Engineer: How does a binder cover a largely greasy helical surface while satisfying the charges around it? That is the problem posed by this site on a ribbon-helix-helix CopG domain-containing protein from Alphaproteobacteria.

The target is: MSGASKVISLRATAEDITLFGQAAEGQGVTASAWMRATLREAALAEVYSKGSAFPATPGETALLRAVLVVLQMVGRDVAEDDKRRFADKAARQIEKIKAGE

The starting design, a 92-residue minibinder, is: MSSFMVEVTEEIIEIFENSKNGEEIIKGVAKALEKLRKQAIKNGNEDLAELIREQADEFIKDGKKRDEEKFMKNAKIGIKILKKALKKHKKN

Modelled complex:
Amino acid sequence: MSGASKVISLRATAEDITLFGQAAEGQGVTASAWMRATLREAALAEVYSKGSAFPATPGETALLRAVLVVLQMVGRDVAEDDKRRFADKAARQIEKIKAGE
Amino acid sequence: MSSFMVEVTEEIIEIFENSKNGEEIIKGVAKALEKLRKQAIKNGNEDLAELIREQADEFIKDGKKRDEEKFMKNAKIGIKILKKALKKHKKN
Repeated sequence: MSGASKVISLRATAEDITLFGQAAEGQGVTASAWMRATLREAALAEVYSKGSAFPATPGETALLRAVLVVLQMVGRDVAEDDKRRFADKAARQIEKIKAGE
Repeated sequence: MSSFMVEVTEEIIEIFENSKNGEEIIKGVAKALEKLRKQAIKNGNEDLAELIREQADEFIKDGKKRDEEKFMKNAKIGIKILKKALKKHKKN
């Protein structure tokens, strides 16, 4: 449960202020609401990309895929061509999860 | 600094390398997968958490039916696959 909100300030150029207002109007919100949402999204992306995000990068997705493929291979008595099918399945499942985000 | 995914991958490699039998591998890997599942939940990725849970359940179920010799042989192959994936990842 979040606590009380606080006001923050930032220095912006006249051009920035115009752009923020135009972006907010395009989404039907106030400039303050637009800036807050945009900054929150950027901060969440930054925080989650620093080793806490999961998976955050193509490299981490590849490691997760490799782990899942190995689990399927070790847990089952499967041929090498079946390993490829499991790898493709895992990759598709991961991509569906990322797309639904 | 290594990512959480790198740390868990390394943990699984160590479990495969150091376990005496399939039962120890199954227990160790199940614990490692639970760490992945909890991390996915912490990041709000419930679909991924469910995928990981399903994969862990399948691994445990298949492991109970294992041919011990094939299981341990496949674990050695798995070590090579995971080490190769880590080496490629760390080069970037």

Analyst: Every structure and outcome here is computed, and none is measured. The binder's four helices cover target Phe54 and a hydrophobic stretch from target Leu63 to Val74. Polar side chains meet target Glu60, Arg76 and Asp77.

Engineer: Do the binder substitutions Met5Gly, Phe71Trp and Leu82Trp do anything to binding?

Analyst: Yes, they are predicted to weaken it, so the starting design remains the current lead. Binder Met5 normally touches target Phe54, Glu60, Leu63 and Leu64, binder Phe71 meets target Val74, and binder Leu82 rests on target Ala66, Val67 and Val70. Glycine removes a side chain and the tryptophans may crowd the interface, but the variant has no reliable pose to confirm either explanation.

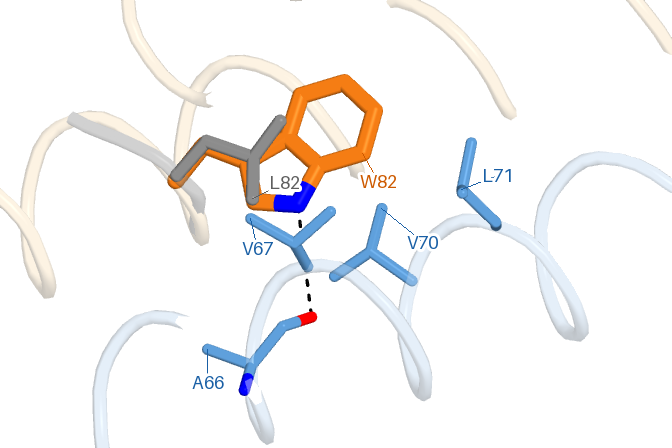
Binder Leu82Trp beside target Ala66, Val67, Val70 and Leu71, with the old side chain gray, the new one orange and target residues blue. Throughout, dashed lines are the polar contacts of just the one model drawn; the text follows the consensus of the predictions, so the two can differ.

Engineer: Do Ala40Glu, Phe59Tyr and Asp62Asn make a better or a worse binder?

Analyst: A worse one in the predictions, and they are dropped. In the lead, binder Ala40 touches target Phe54, binder Phe59 covers target Leu71, Val74 and Gly75, and binder Asp62 forms a salt bridge with target Arg76. The variant's placement is uncertain, but adding polar groups at greasy contacts and neutralizing the aspartate could both be costly.

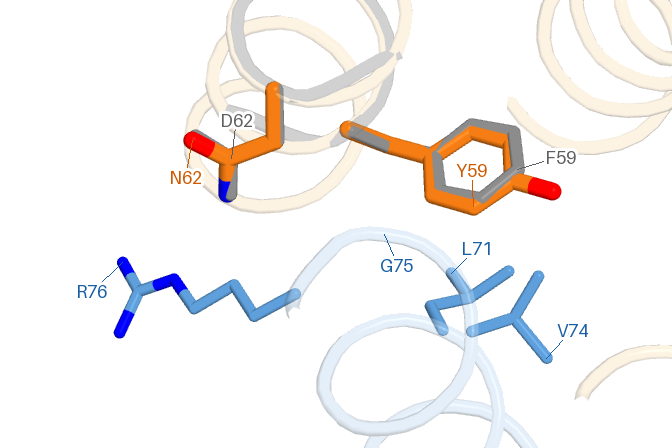
Binder Phe59Tyr and Asp62Asn, laid onto the earlier pose, with target Leu71, Val74, Gly75 and Arg76.

Engineer: Does Val6Asn with Val29Ile favor or disfavor binding?

Analyst: It is predicted to do neither, so the lead stays. Binder position 6 only grazes target Leu63 either way. The larger binder Ile29 reaches target Leu71 more fully, while binder Leu86 loses target Leu63, so small changes may cancel.

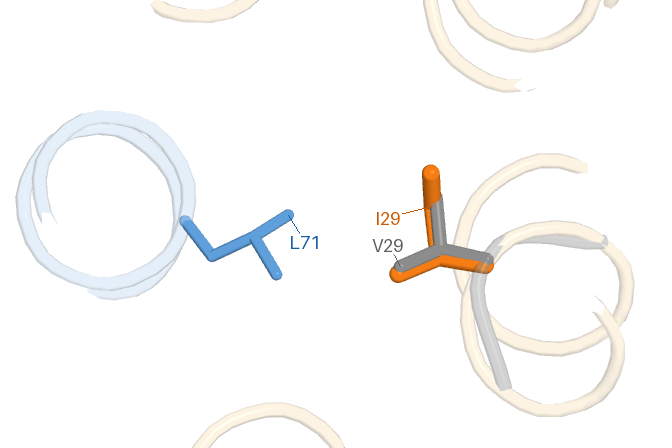
Binder Val29Ile beside target Leu71, with the old binder laid onto the new pose.

Engineer: Do Met5Gln, Leu36Arg and Ala75Phe reduce binding?

Analyst: Yes, predicted binding falls, and none is kept. Binder Met5 and Leu36 both lie against target Phe54, whose ring may be poorly served by more polar replacements. Binder Ala75 just brushes target Val74 and may lack room to grow. Without a dependable pose, these remain inferences.

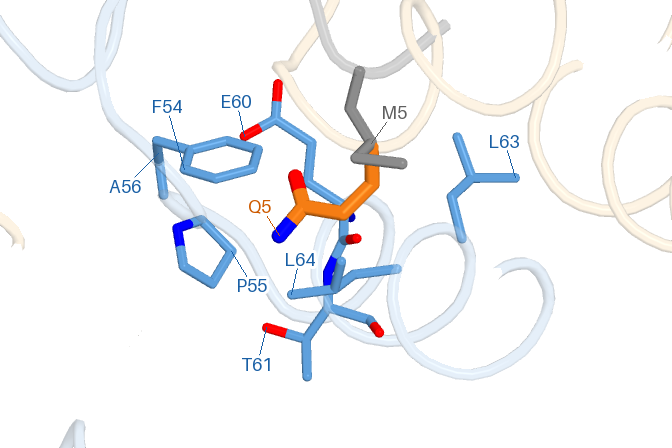
Binder Met5Gln, laid onto the earlier pose, near target Phe54, Glu60, Leu63 and Leu64.

Engineer: Where does the step with Leu36Phe, Phe59Tyr and Leu82Tyr land relative to the current lead?

Analyst: Below it in the predictions, so the start still leads. These binder positions face target Phe54, Leu71 and Val67, respectively. Extra bulk or buried hydroxyls could upset that packing, though the new contacts cannot be established.

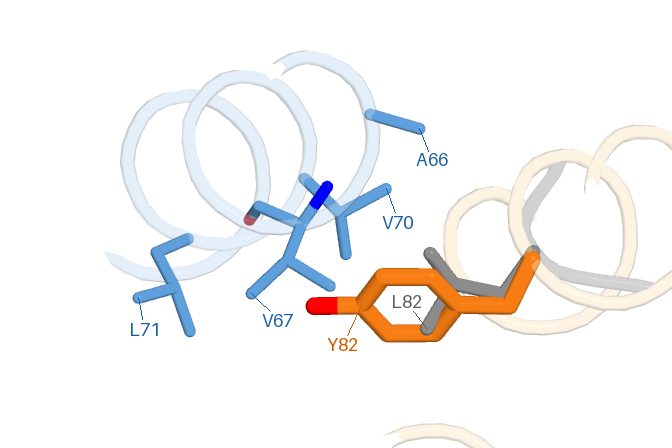
Binder Leu82Tyr, laid onto the earlier pose, with target Ala66, Val67, Val70 and Leu71.

Engineer: Do Gly22Lys and Lys91Ala loosen the binder's hold?

Analyst: No, the predicted hold becomes firmer, and this becomes the current lead. Neither position keeps a contact with the target, so there is no direct explanation. Elsewhere, binder Arg66 gains hydrogen bonds to the backbone of target Met73 and Val74. Replacing a glycine might steady the binder's second helix.

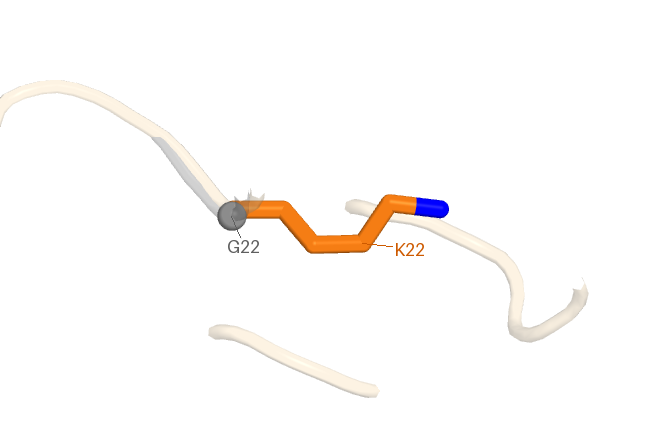
Binder Gly22Lys, with the old binder laid onto the new pose and no target residue close enough to draw.

Engineer: Do Gly63Ala and Arg66Leu affect binding at all?

Analyst: Not really; the pair is modelled as neutral and is not kept. Binder position 63 still skims target Gly75. In the binder's loop, Leu66 gives up arginine's hydrogen bonds but lies against target Gly75, Arg76 and Asp77. Binder Asn74 gains hydrogen bonds to the target backbone, which may compensate.

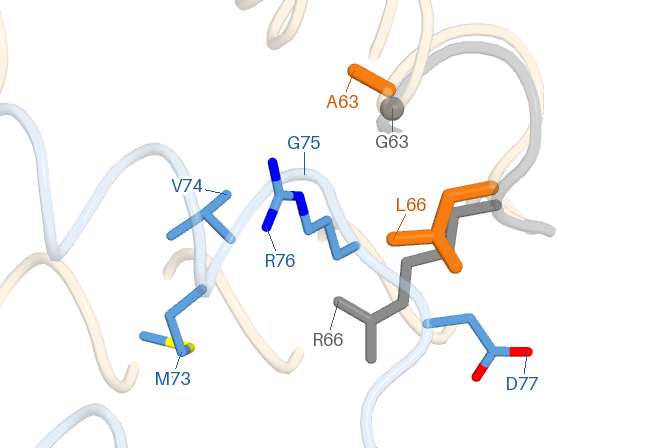
Binder Arg66Leu and Gly63Ala beside target Met73 through Asp77.

Engineer: Is the binder better or worse with Met1Ser, Lys38Gln and His89Tyr?

Analyst: Better, by prediction, and all three carry forward. Binder positions 1 and 38 make no lasting target contact. In the fourth helix, binder His89 touches target Gly59 and Leu63, and tyrosine also reaches target Glu60. The larger ring plausibly helps, although it is not tested alone.

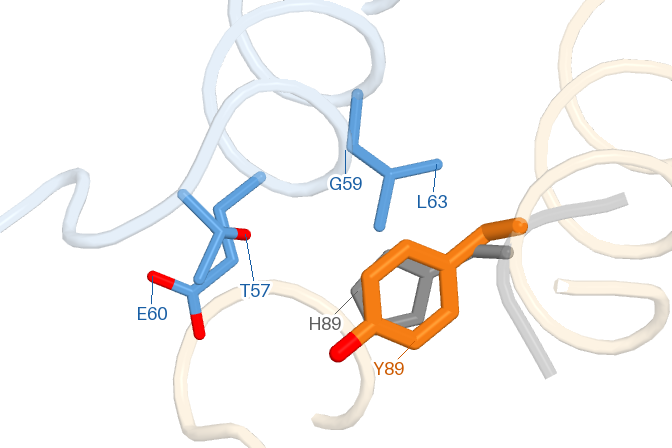
Binder His89Tyr with target Thr57, Gly59, Glu60 and Leu63.

Engineer: Do Leu48Ile, Gln55Tyr and Asn74Ser favor or disfavor binding?

Analyst: They favor it in the model and join the lead. In the third helix, binder Tyr55 keeps glutamine's contact with target Leu68, leans on target Gln72 instead of hydrogen bonding to it, and bonds to target Gln93. A ring with a polar tip seems suited to this mixed surface. Binder Ile48 also shifts from target Phe54 and Leu64 to Pro55 and Ile97, and binder Ser74 keeps target Val74 but loses Met73, so credit cannot be assigned.

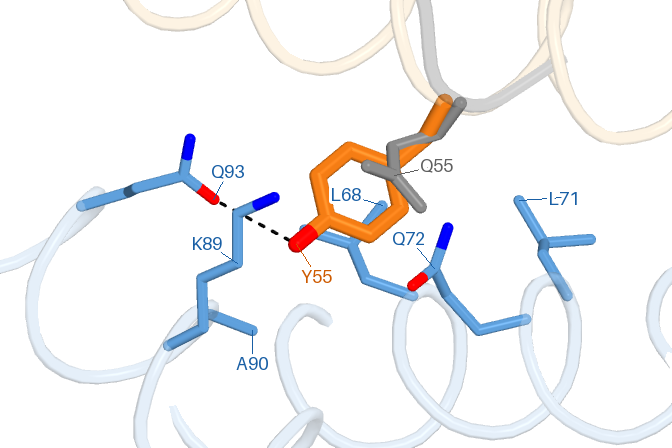
Binder Gln55Tyr among target Leu68, Leu71, Gln72 and Gln93.

Engineer: Do Asp47Gly, Arg66Leu and Lys90His reduce binding?

Analyst: No, predicted binding increases, making this the current lead. Binder Gly47 largely releases target Ile97, and binder position 90 stays uninvolved. Binder Leu66 rests on target Gly75 and Arg76, giving up backbone hydrogen bonds and a salt bridge to target Asp77. Since Arg66Leu also appears in a neutral step, it may simply be tolerated. New packing elsewhere, including binder Ile48 on target Phe54, may contribute.

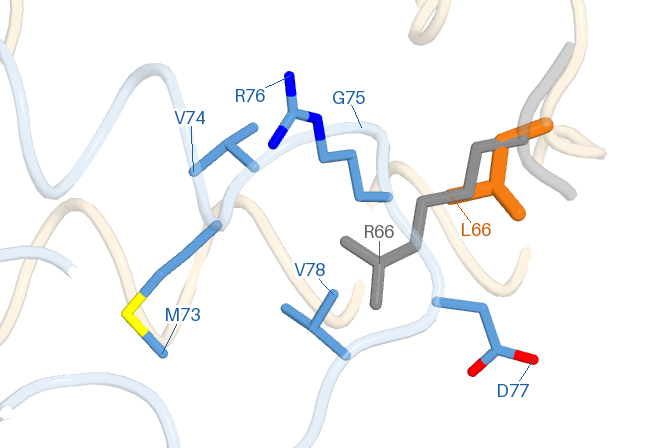
Binder Arg66Leu alongside target Met73 through Val78.

Engineer: Where does Ile25Val with Glu69Lys land?

Analyst: On par in the predictions, so the lead is unchanged. Neither binder position engages the target steadily before or after, which fits that result.

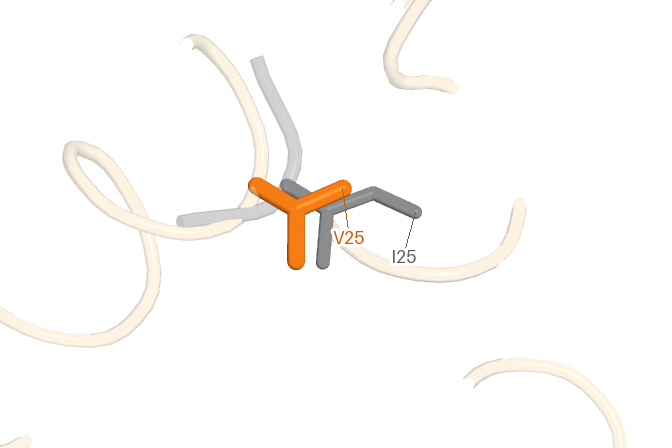
Binder Ile25Val, with no target residue near enough to show.

Engineer: Do Asn43Ala and Ile77Lys weaken the hold on the target?

Analyst: No, the modelled hold is firmer, and both are kept. Binder Ala43 loses asparagine's hydrogen bond to the backbone of target Ser49 and sits against target Ala53 and Phe54. Binder Met5 and Leu36 regain that ring, perhaps because alanine lets it settle. Binder position 77 moves from grazing target Met73 to grazing target Val78 and Glu80, where a positive charge might also help.

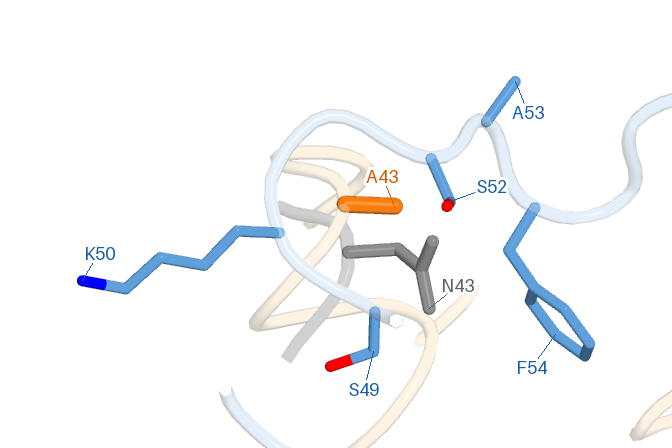
Binder Asn43Ala beside target Ser49, Ser52, Ala53 and Phe54.

Engineer: Do Asp62Trp and Leu82Ile change binding?

Analyst: Yes, they are predicted to weaken it greatly and are discarded. Binder Trp62 touches target Arg76 but cannot form the salt bridge, although binder Glu58 picks one up. Binder Ile82 keeps target Val70 and loses Ala66 and Val67, suggesting that branching nearer the backbone fits poorly. Either loss could matter.

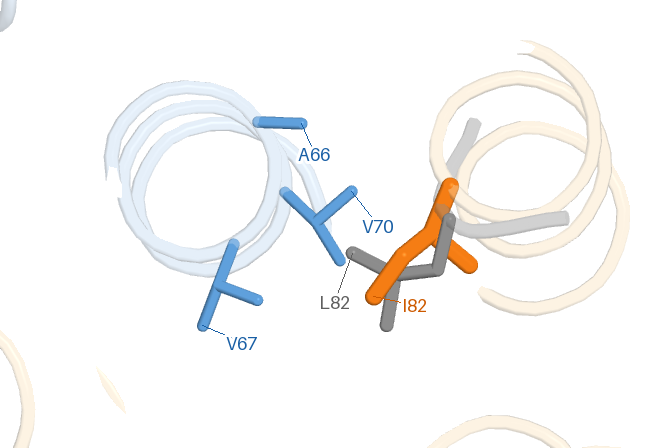
Binder Leu82Ile with target Ala66, Val67 and Val70.

Engineer: Do Val6Leu, Gly47Asp and Ile81Phe give a better or a worse binder?

Analyst: A worse one, as computed, so the lead stands. Binder Leu6 gains target Leu63, binder Asp47 regains target Ile97, and binder Phe81 leaves target Lys83 to spread across target Ala66, Val69, Val70 and Met73. However, binder Leu86 loses target Leu63, and binder Tyr89 loses target Glu60. The added bulk may displace the end of the fourth helix.

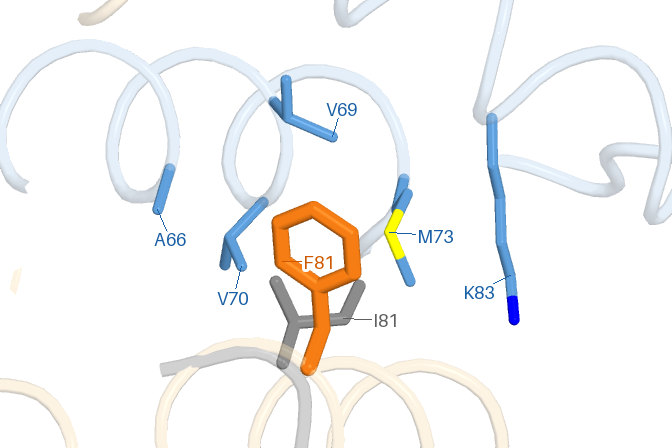
Binder Ile81Phe among target Ala66, Val69, Val70, Met73 and Lys83.

Engineer: Is binding favored or disfavored by Asp62Gln and Tyr89Trp?

Analyst: The predictions disfavor it, and neither is kept. Binder Trp89 touches the same target residues as tyrosine. Binder Gln62 stays against target Arg76, but the salt bridge again passes to binder Glu58. Every step removing binder Asp62 fares worse, which suggests its charge matters, though none isolates it.

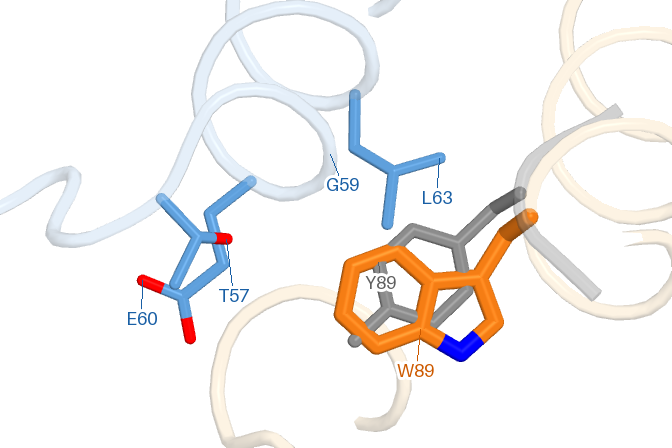
Binder Tyr89Trp near target Thr57, Gly59, Glu60 and Leu63.

Engineer: Do Ala43Pro and Leu66Val reduce binding?

Analyst: Yes, predicted binding drops sharply, and the lead stays. Binder Pro43 loses target Ala53 and Phe54 and only brushes Ser52, possibly because proline distorts the second helix. Binder Gln39 also comes off target Phe54. The shorter binder Val66 keeps target Arg76 but loses Gly75.

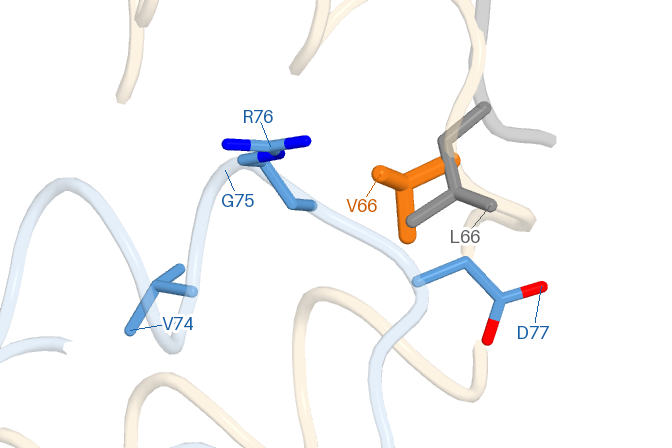
Binder Leu66Val beside target Val74, Gly75, Arg76 and Asp77.

Engineer: Which design is best overall?

Analyst: The lead carrying Met1Ser, Gly22Lys, Lys38Gln, Asn43Ala, Asp47Gly, Leu48Ile, Gln55Tyr, Arg66Leu, Asn74Ser, Ile77Lys, His89Tyr, Lys90His and Lys91Ala. It is predicted to be far better than the start, with a confidently modelled interface.

Its sequence is: SSSFMVEVTEEIIEIFENSKNKEEIIKGVAKALEKLRQQAIKAGNEGIAELIREYADEFIKDGKKLDEEKFMKSAKKGIKILKKALKKYHAN

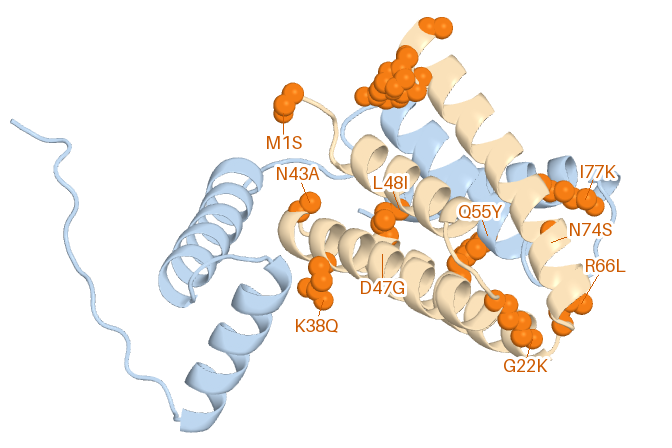
The whole final complex, with the target pale blue, the binder pale orange and side chains that differ from the start as orange spheres.

Engineer: What does this target want from a binder?

Analyst: The predictions favor a closely fitted hydrophobic center. Binder Met5, Leu36, Ile48 and the small Ala40 and Ala43 surround target Phe54, while binder Phe59, Phe71, Ile81 and Leu82 cover the target helix around Val67, Val70 and Leu71 and the neighboring Val74.

At the edges, they favor binder Tyr55 against target Leu68 and Gln93, binder Tyr89 against target Glu60 and Leu63, and a negative binder Asp62 beside target Arg76. Binder position 66 accommodates leucine or arginine.

Because the substitutions come in groups, the cautions are inferences. The predictions lean against polar groups or much extra bulk in the center, replacing binder Leu82, removing the charge of binder Asp62, and proline at binder position 43.